# Mutating a minibinder against a DUF2577 domain-containing protein

The starting design was a 90-residue minibinder that laid three helices against its target, a DUF2577 domain-containing protein from Eubacteriales. All structures and binding changes described here were predicted computationally, and none was confirmed by measurement.

Target sequence: MAESAVELVKRAAVEAVQAKKPLELRFGSVSGVSPLSVKVEEKLALTSEFLIVPQRLSDLEPGDFVALLRMQGGGRYLVLDRLGGTA

Starting design: DDDDDKKVVKLLIKFFKILSKLIRRLHKKFKKGSKKAKIATRLASIFERLVAEFKSERGDDDDDDDDDEVAEAARRMAARAVANLLKFLS

Predicted structure:
């Protein structure tokens, strides 16, 4: 289900308030594509089922850096945008 | 309900505004042309665009004499985001 970036960020913020958890902005690198996986720090690897990817970012590649917004009390992450590459 | 949505949008605007300002200050400390400098520029632009979009959706009429509670929450969130960014860049 495609939503604008503004709507997704608003929903993430509402869900964070409802879960009584602060909204978190995290950063990571794409470790794989097809299926998409993103490594956040040394300890967390997010596979595609935990990622919400706007259609405009369908061309992510390994080594790309991304900003992530934690949604639904930590269950899923919105990929906000590409920050550049070469992990 | 409707008041909660307005507070959330107000919080987001303050969070991204503070965050973009902090990131632009960090950018000045990075070597020109470095990966860190490029990432900082990109992040600040992303957040500034989000602020503009949220203000366009809501209207831009009530952010100067804001609730101290919202401002404090935004500052805490922005500080944490900067800490996460610095860890990622380290």
């Amino acid at each position: 289900m495609a939503e604008s970036a503004v709507e997704l960020v608003k929903r993430a913020a509402v869900e964070a308030v409802q879960a009584k958890k602060p909204l978190e902005l995290r950063f990571g690198s794409v470790s794989g594509v097809s299926p998409l996986s993103v490594k956040v720090e040394e300890k967390l690897a997010l596979t595609s089922e935990f990622l919400i990817v706007p259609q405009r970012l369908s061309d992510l590649e390994p080594g790309d850096f991304v900003a992530l917004l934690r949604m639904q009390g930590g269950g899923r992450y919105l990929v906000l945008d590409r920050l550049g590459g070469t992990a | 309900d409707d008041d909660d949505d307005k507070k959330v949008v107000k919080l987001l605007i303050k969070f991204f505004k503070i965050l973009s300002k902090l990131i632009r200050r960090l950018h000045k400390k990075f070597k020109k042309g470095s990966k860190k400098a490029k990432i900082a520029t990109r992040l600040a632009s992303i957040f500034e665009r989000l602020v503009a979009e949220f203000k366009s959706e809501r209207g831009d009429d009530d952010d100067d004499d804001d609730d101290d509670e919202v401002a404090e929450a935004a500052r805490r969130m922005a500080a944490r985001a900067v800490a996460n960014l610095l860890k990622f860049l380290s």

Binder helix 1 rested V8, L12 and F16 against the target helix carrying V9, A13 and V14. Helix 2 ran from the target's strands, where binder R42 formed a salt bridge with target D81, to that same target helix, where binder F54 covered target V6 and V9. Helix 3 followed target L23, L25 and F27 using binder M77, A81, L85 and F88.

Each step mutated the reference, meaning the best design so far, and was compared with it.

## Step 1: D to E at position 5

The mutation evaluated was D to E at position 5, and the result was predicted to bind about as tightly as the reference. This helix 1 residue already touched target K10. The longer glutamate added a salt bridge to it without evident benefit, so D5 stayed.

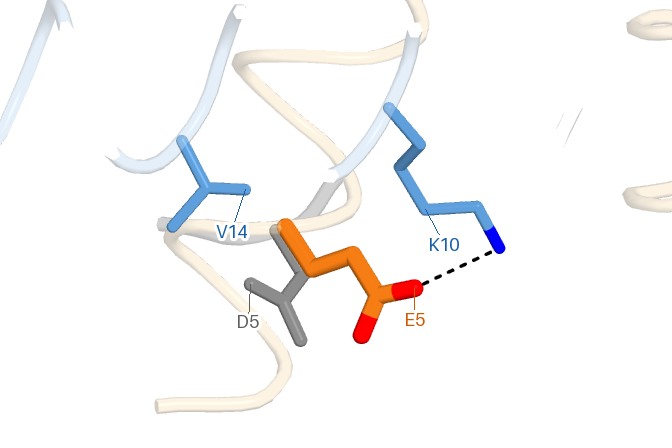
D to E at position 5 near target K10 and V14, with the old side chain gray, the new one orange and target residues blue. In every panel, a dashed line is a polar contact in that particular model; the description keeps to bonds found in a majority of the models.

## Step 2: A to M at position 81 and L to W at position 85

Together, A to M at position 81 and L to W at position 85 fell far below the reference in predicted binding. The original helix 3 residues lay against target L25 and F27, respectively. The variant could not be placed reliably on the target, perhaps because the added bulk did not fit.

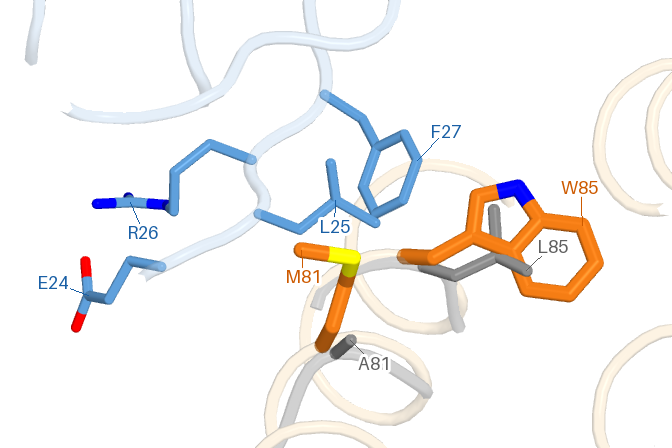
A to M at position 81 and L to W at position 85, laid onto the earlier design's pose near target L25 and F27.

## Step 3: K to H at position 35

With K to H at position 35, predicted binding remained about the same. The helix 2 lysine had only grazed target T86, whereas the histidine ring settled against target F65. The exchange was not kept.

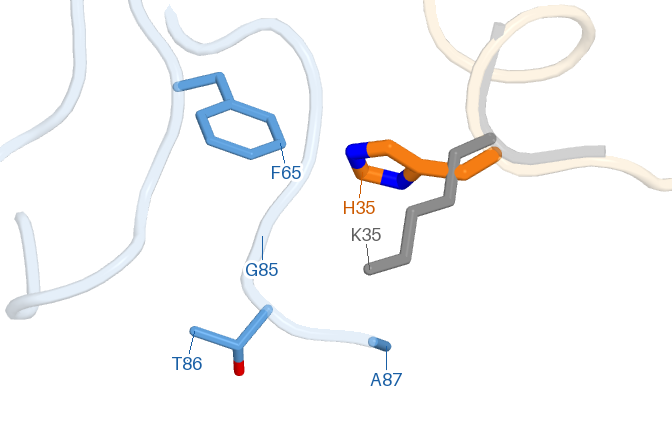
K to H at position 35, with target F65 and T86.

## Step 4: A to L at position 81

Were the binder to take on A to L at position 81, the predicted result would be weaker binding. Alanine touched target L25, and leucine reached target F27 as well. More contact did not mean a better fit: alongside step 2, this suggested that helix 3 needed a small residue here to lie close to the strand.

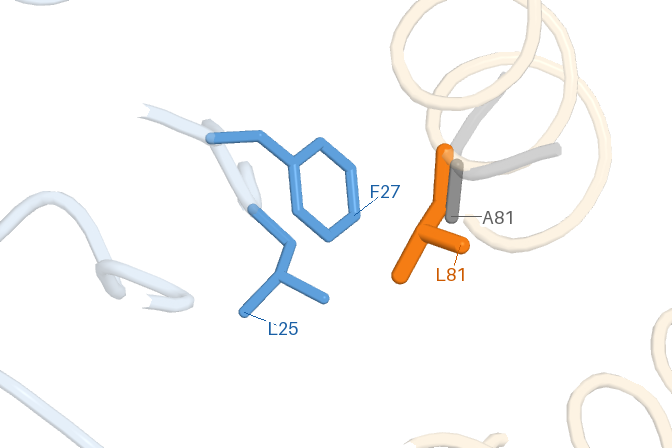
A to L at position 81, with target L25 and F27.

## Step 5: I to L at position 39

I to L at position 39 was computed to be roughly neutral for binding. Both isomers reached from helix 2 to target F65 and L83, so this hydrophobic patch seemed tolerant of either branching pattern. The starting design remained the reference.

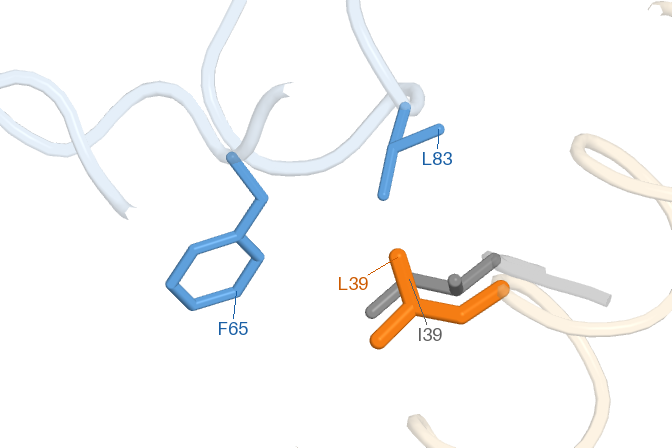
I to L at position 39, with target F65 and L83.

## Step 6: D to S at position 1 and M to F at position 77

With D to S at position 1 and M to F at position 77, the modelled interaction was strengthened. Position 1, in a loop, had no lasting target contact before or after. On helix 3, methionine had touched target L23, while phenylalanine covered target P22 too. Binder L11 also gained contact with target L23.

A broad ring plausibly suited this nonpolar stretch of target loop, although the pair's effects were not separated. Both mutations entered the new reference.

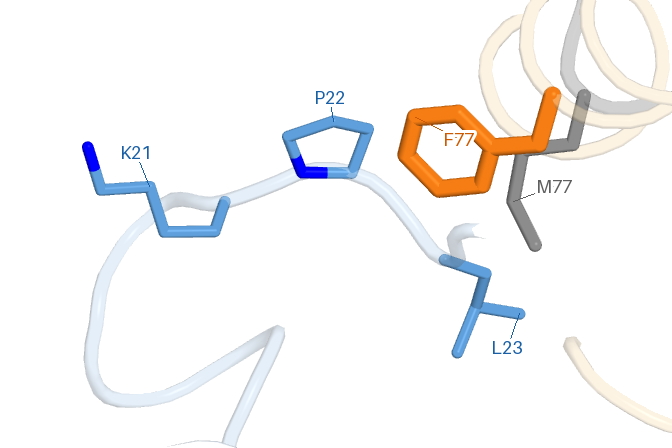
M to F at position 77, with target K21, P22 and L23.

## Step 7: L to F at position 11 and L to I at position 85

Evaluating L to F at position 11 with L to I at position 85 gave a looser predicted binder than the reference. On helix 1, F11 kept target L23 and added A13, A16 and V17; binder I85 kept target F27 and added L25. However, binder F77 shifted off target L23, and binder N84 lost target F27. The new packing may have disturbed the old, but neither mutation could be blamed alone.

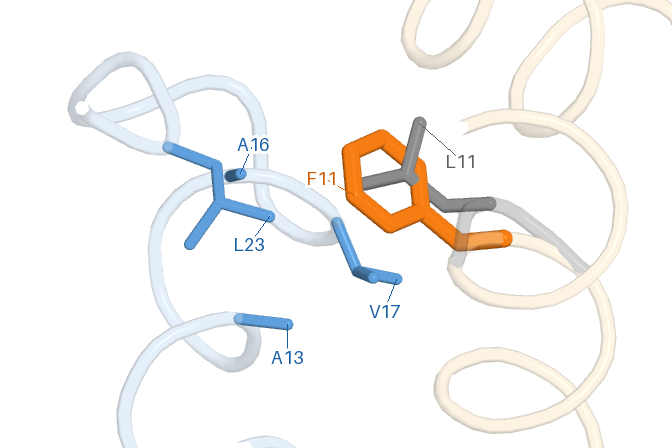
L to F at position 11, with target A13, A16, V17 and L23.

## Step 8: L to Y at position 11

L to Y at position 11 underperformed the reference in predicted binding. Leucine had leaned on target L23, whereas tyrosine found no stable contact. Its rigid ring probably matched the space less well.

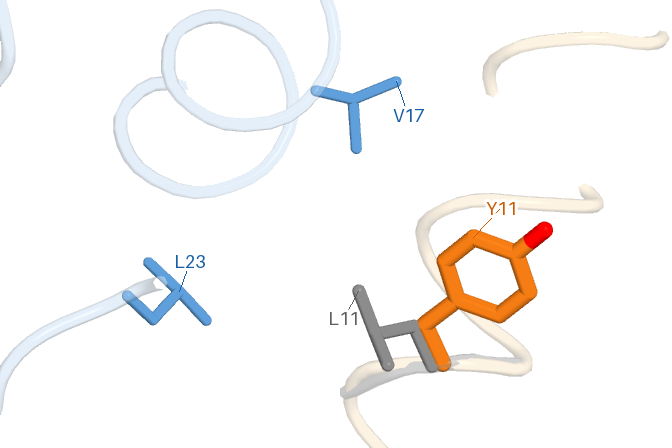
L to Y at position 11, with target V17 and L23.

## Step 9: F to L at position 77

With F to L at position 77, binding was expected to deteriorate. Leucine held target L23 but lost P22, and binder L11 came away from target L23. A salt bridge from binder R80 to target E24 did not compensate. Since methionine had also missed target P22, the ring's reach appeared to matter.

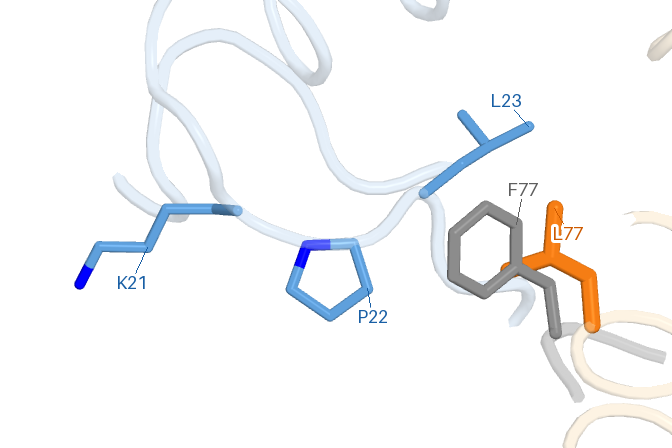
F to L at position 77, with target K21, P22 and L23.

## Step 10: F to Y at position 15

Giving the binder F to Y at position 15 left predicted binding about unchanged. Either ring on helix 1 touched target L23. Elsewhere, gains and losses may have balanced: binder F77 traded target P22 for L25, binder F47 gained target L80, and binder L11 lost target L23. F15 stayed.

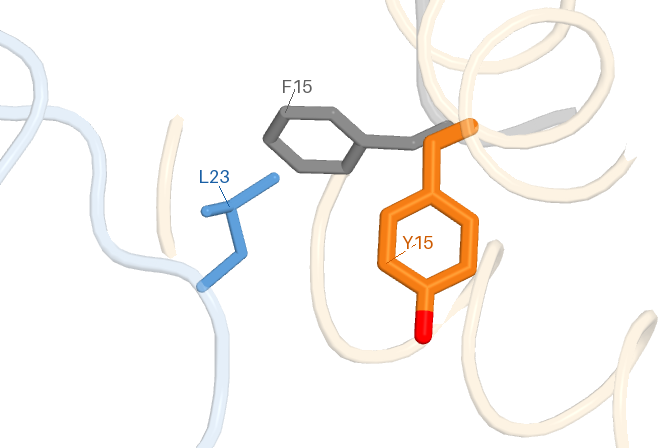
F to Y at position 15, with target L23.

## Step 11: L to Y at position 11 and F to D at position 54

L to Y at position 11 with F to D at position 54 was predicted to be highly detrimental to binding. Binder Y11 again lost target L23. On helix 2, aspartate gave up phenylalanine's packing against target V6 and V9 for a salt bridge with target K10. The drop exceeded that for Y11 alone, suggesting that a charge pair was a poor substitute for covering the valines.

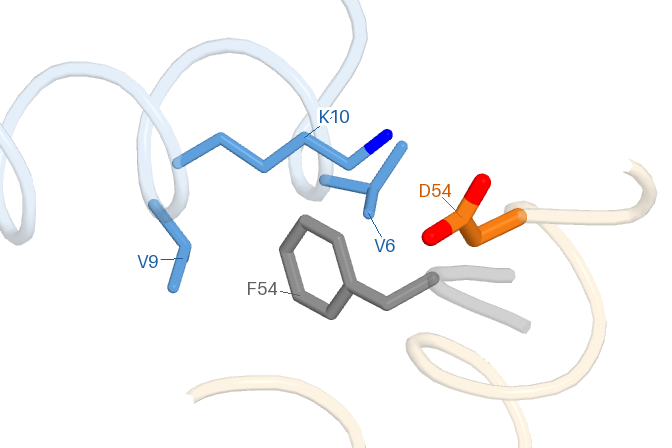
F to D at position 54, with target V6, V9 and K10.

## Step 12: F to Q at position 54 and L to V at position 85

With F to Q at position 54 and L to V at position 85, the computed interaction was weakened. Glutamine hydrogen-bonded to the backbone of target V6 but lost the ring's packing against target V6 and V9. Binder V85 still touched target F27, while binder I39 lost target F65 and L83. Reduced hydrophobic contact was a plausible cause, with either mutation possibly contributing.

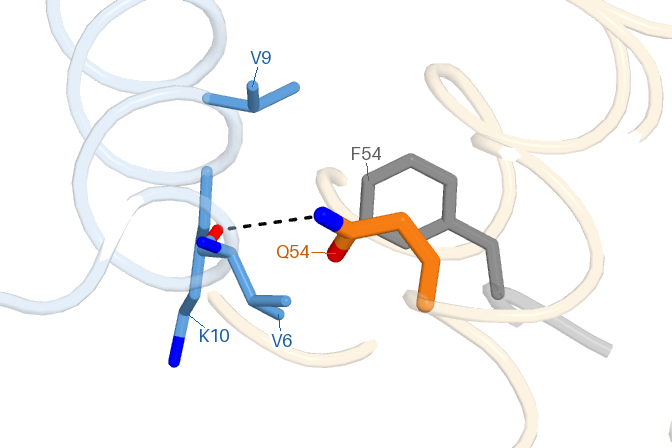
F to Q at position 54, with target V6, V9 and K10.

## Step 13: L to M at position 43 and F to Y at position 54

Combining L to M at position 43 with F to Y at position 54 produced a binder predicted to be looser than the reference. On helix 2, M43 retained target F27 and L83. Tyrosine retained target V6 and V9, adding a hydrogen bond to the V6 backbone. Binder K87 lost its salt bridge with target E41, but contacts at the mutated positions did not explain the decline.

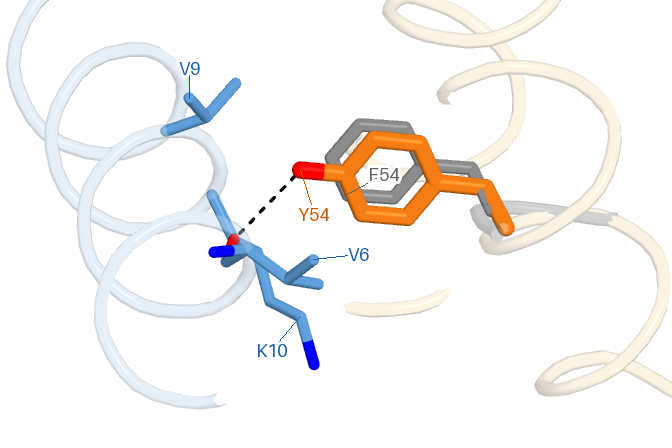
F to Y at position 54, with target V6, V9 and K10.

## Step 14: E to R at position 57

E to R at position 57 outperformed the reference in predicted binding. The helix 2 glutamate had only brushed target V6 and K10. Arginine lay against target V6 and formed a salt bridge with target E7, while binder F15 gained target L25. A long side chain with a positive tip probably suited this pairing of nonpolar and acidic neighbours. The variant became the reference.

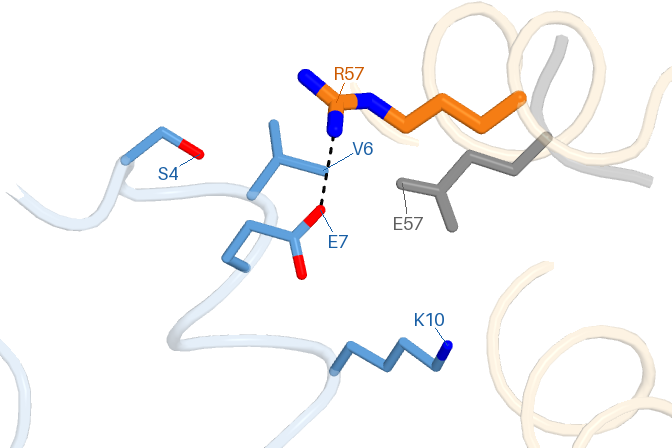
E to R at position 57, with target V6, E7 and K10.

## Step 15: D to V at position 5 and E to L at position 53

With D to V at position 5 and E to L at position 53, predicted binding deteriorated. Position 5 went from no lasting contact to grazing target K10. On helix 2, leucine kept glutamate's contact with target V6 and added target M1. These gains left the loss unexplained.

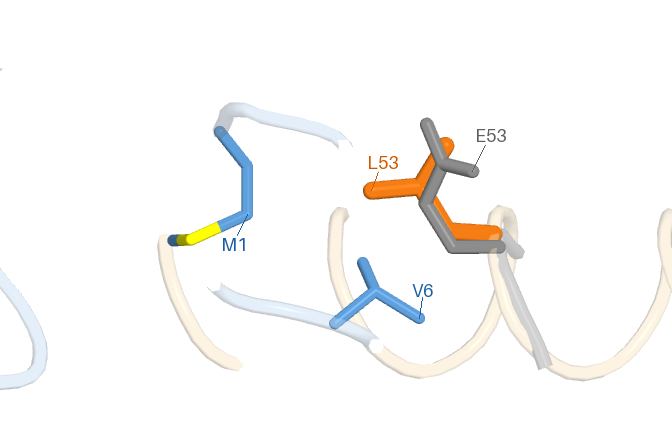
E to L at position 53, with target M1 and V6.

## Step 16: F to W at position 88

Were the binder to adopt F to W at position 88, little change in binding would be expected. Both rings reached from helix 3 to target F27, G28 and F65, although the variant lost the salt bridge between binder K87 and target E41. The site seemed to accept the larger ring without rewarding it, so F88 stayed.

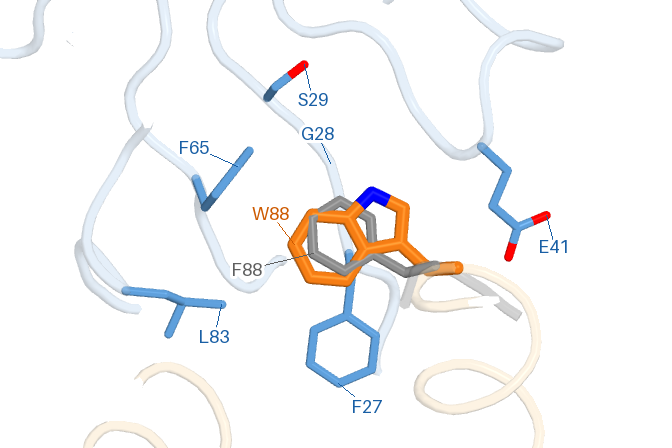
F to W at position 88, with target F27, G28, E41 and F65.

## Step 17: L to I at position 11

L to I at position 11 was predicted to be detrimental to binding. Isoleucine lost the contact with target L23 and established no other. Because these isomers differ in branching, shape probably mattered here beyond hydrophobicity.

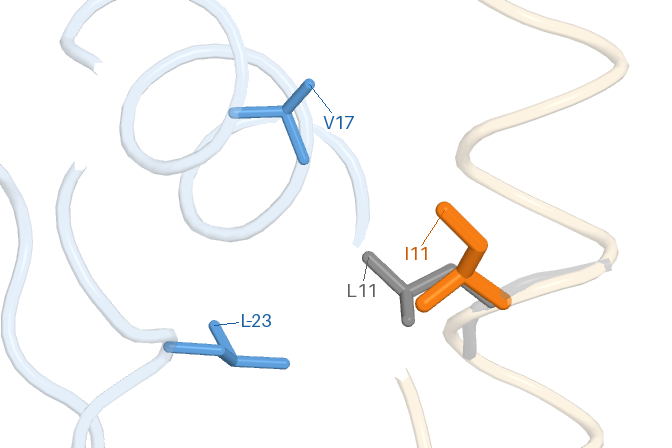
L to I at position 11, with target V17 and L23.

## The final design

The best design came from step 14 and carried D to S at position 1, M to F at position 77 and E to R at position 57. Its predicted binding was far better than the starting design's, and its interface was modelled with confidence.

Final design: SDDDDKKVVKLLIKFFKILSKLIRRLHKKFKKGSKKAKIATRLASIFERLVAEFKSRRGDDDDDDDDDEVAEAARRFAARAVANLLKFLS

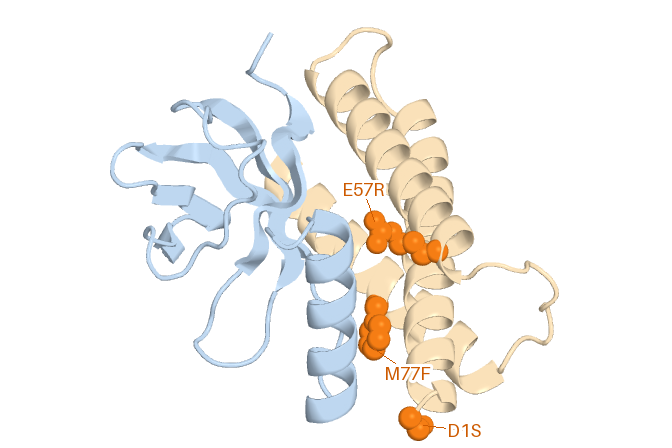
The final complex, with the target pale blue, the binder pale orange and side chains differing from the start as orange spheres.

## What this target wants from a binder

The predictions favored a closely fitted hydrophobic face. Binder V8, L12, F16 and F54 covered the target helix, and binder L11, F15 and F77 gathered around target L23. Binder I39, L43, F47, A81, L85 and F88 met the strands. Polar support came from salt bridges joining binder R42, R57 and K87 to target D81, E7 and E41, respectively, and from binder N84 hydrogen-bonding to the backbone of target L25.

Among the residues tried, the predictions preferred leucine at binder position 11, arginine at 57, phenylalanine at 77 and a small alanine at 81. They tolerated similar side chains at 5, 15, 39 and 88, and histidine at 35. They argued against extra bulk at 81, rings or altered branching at 11, and replacing F54 or L85, although those two were changed only alongside other mutations.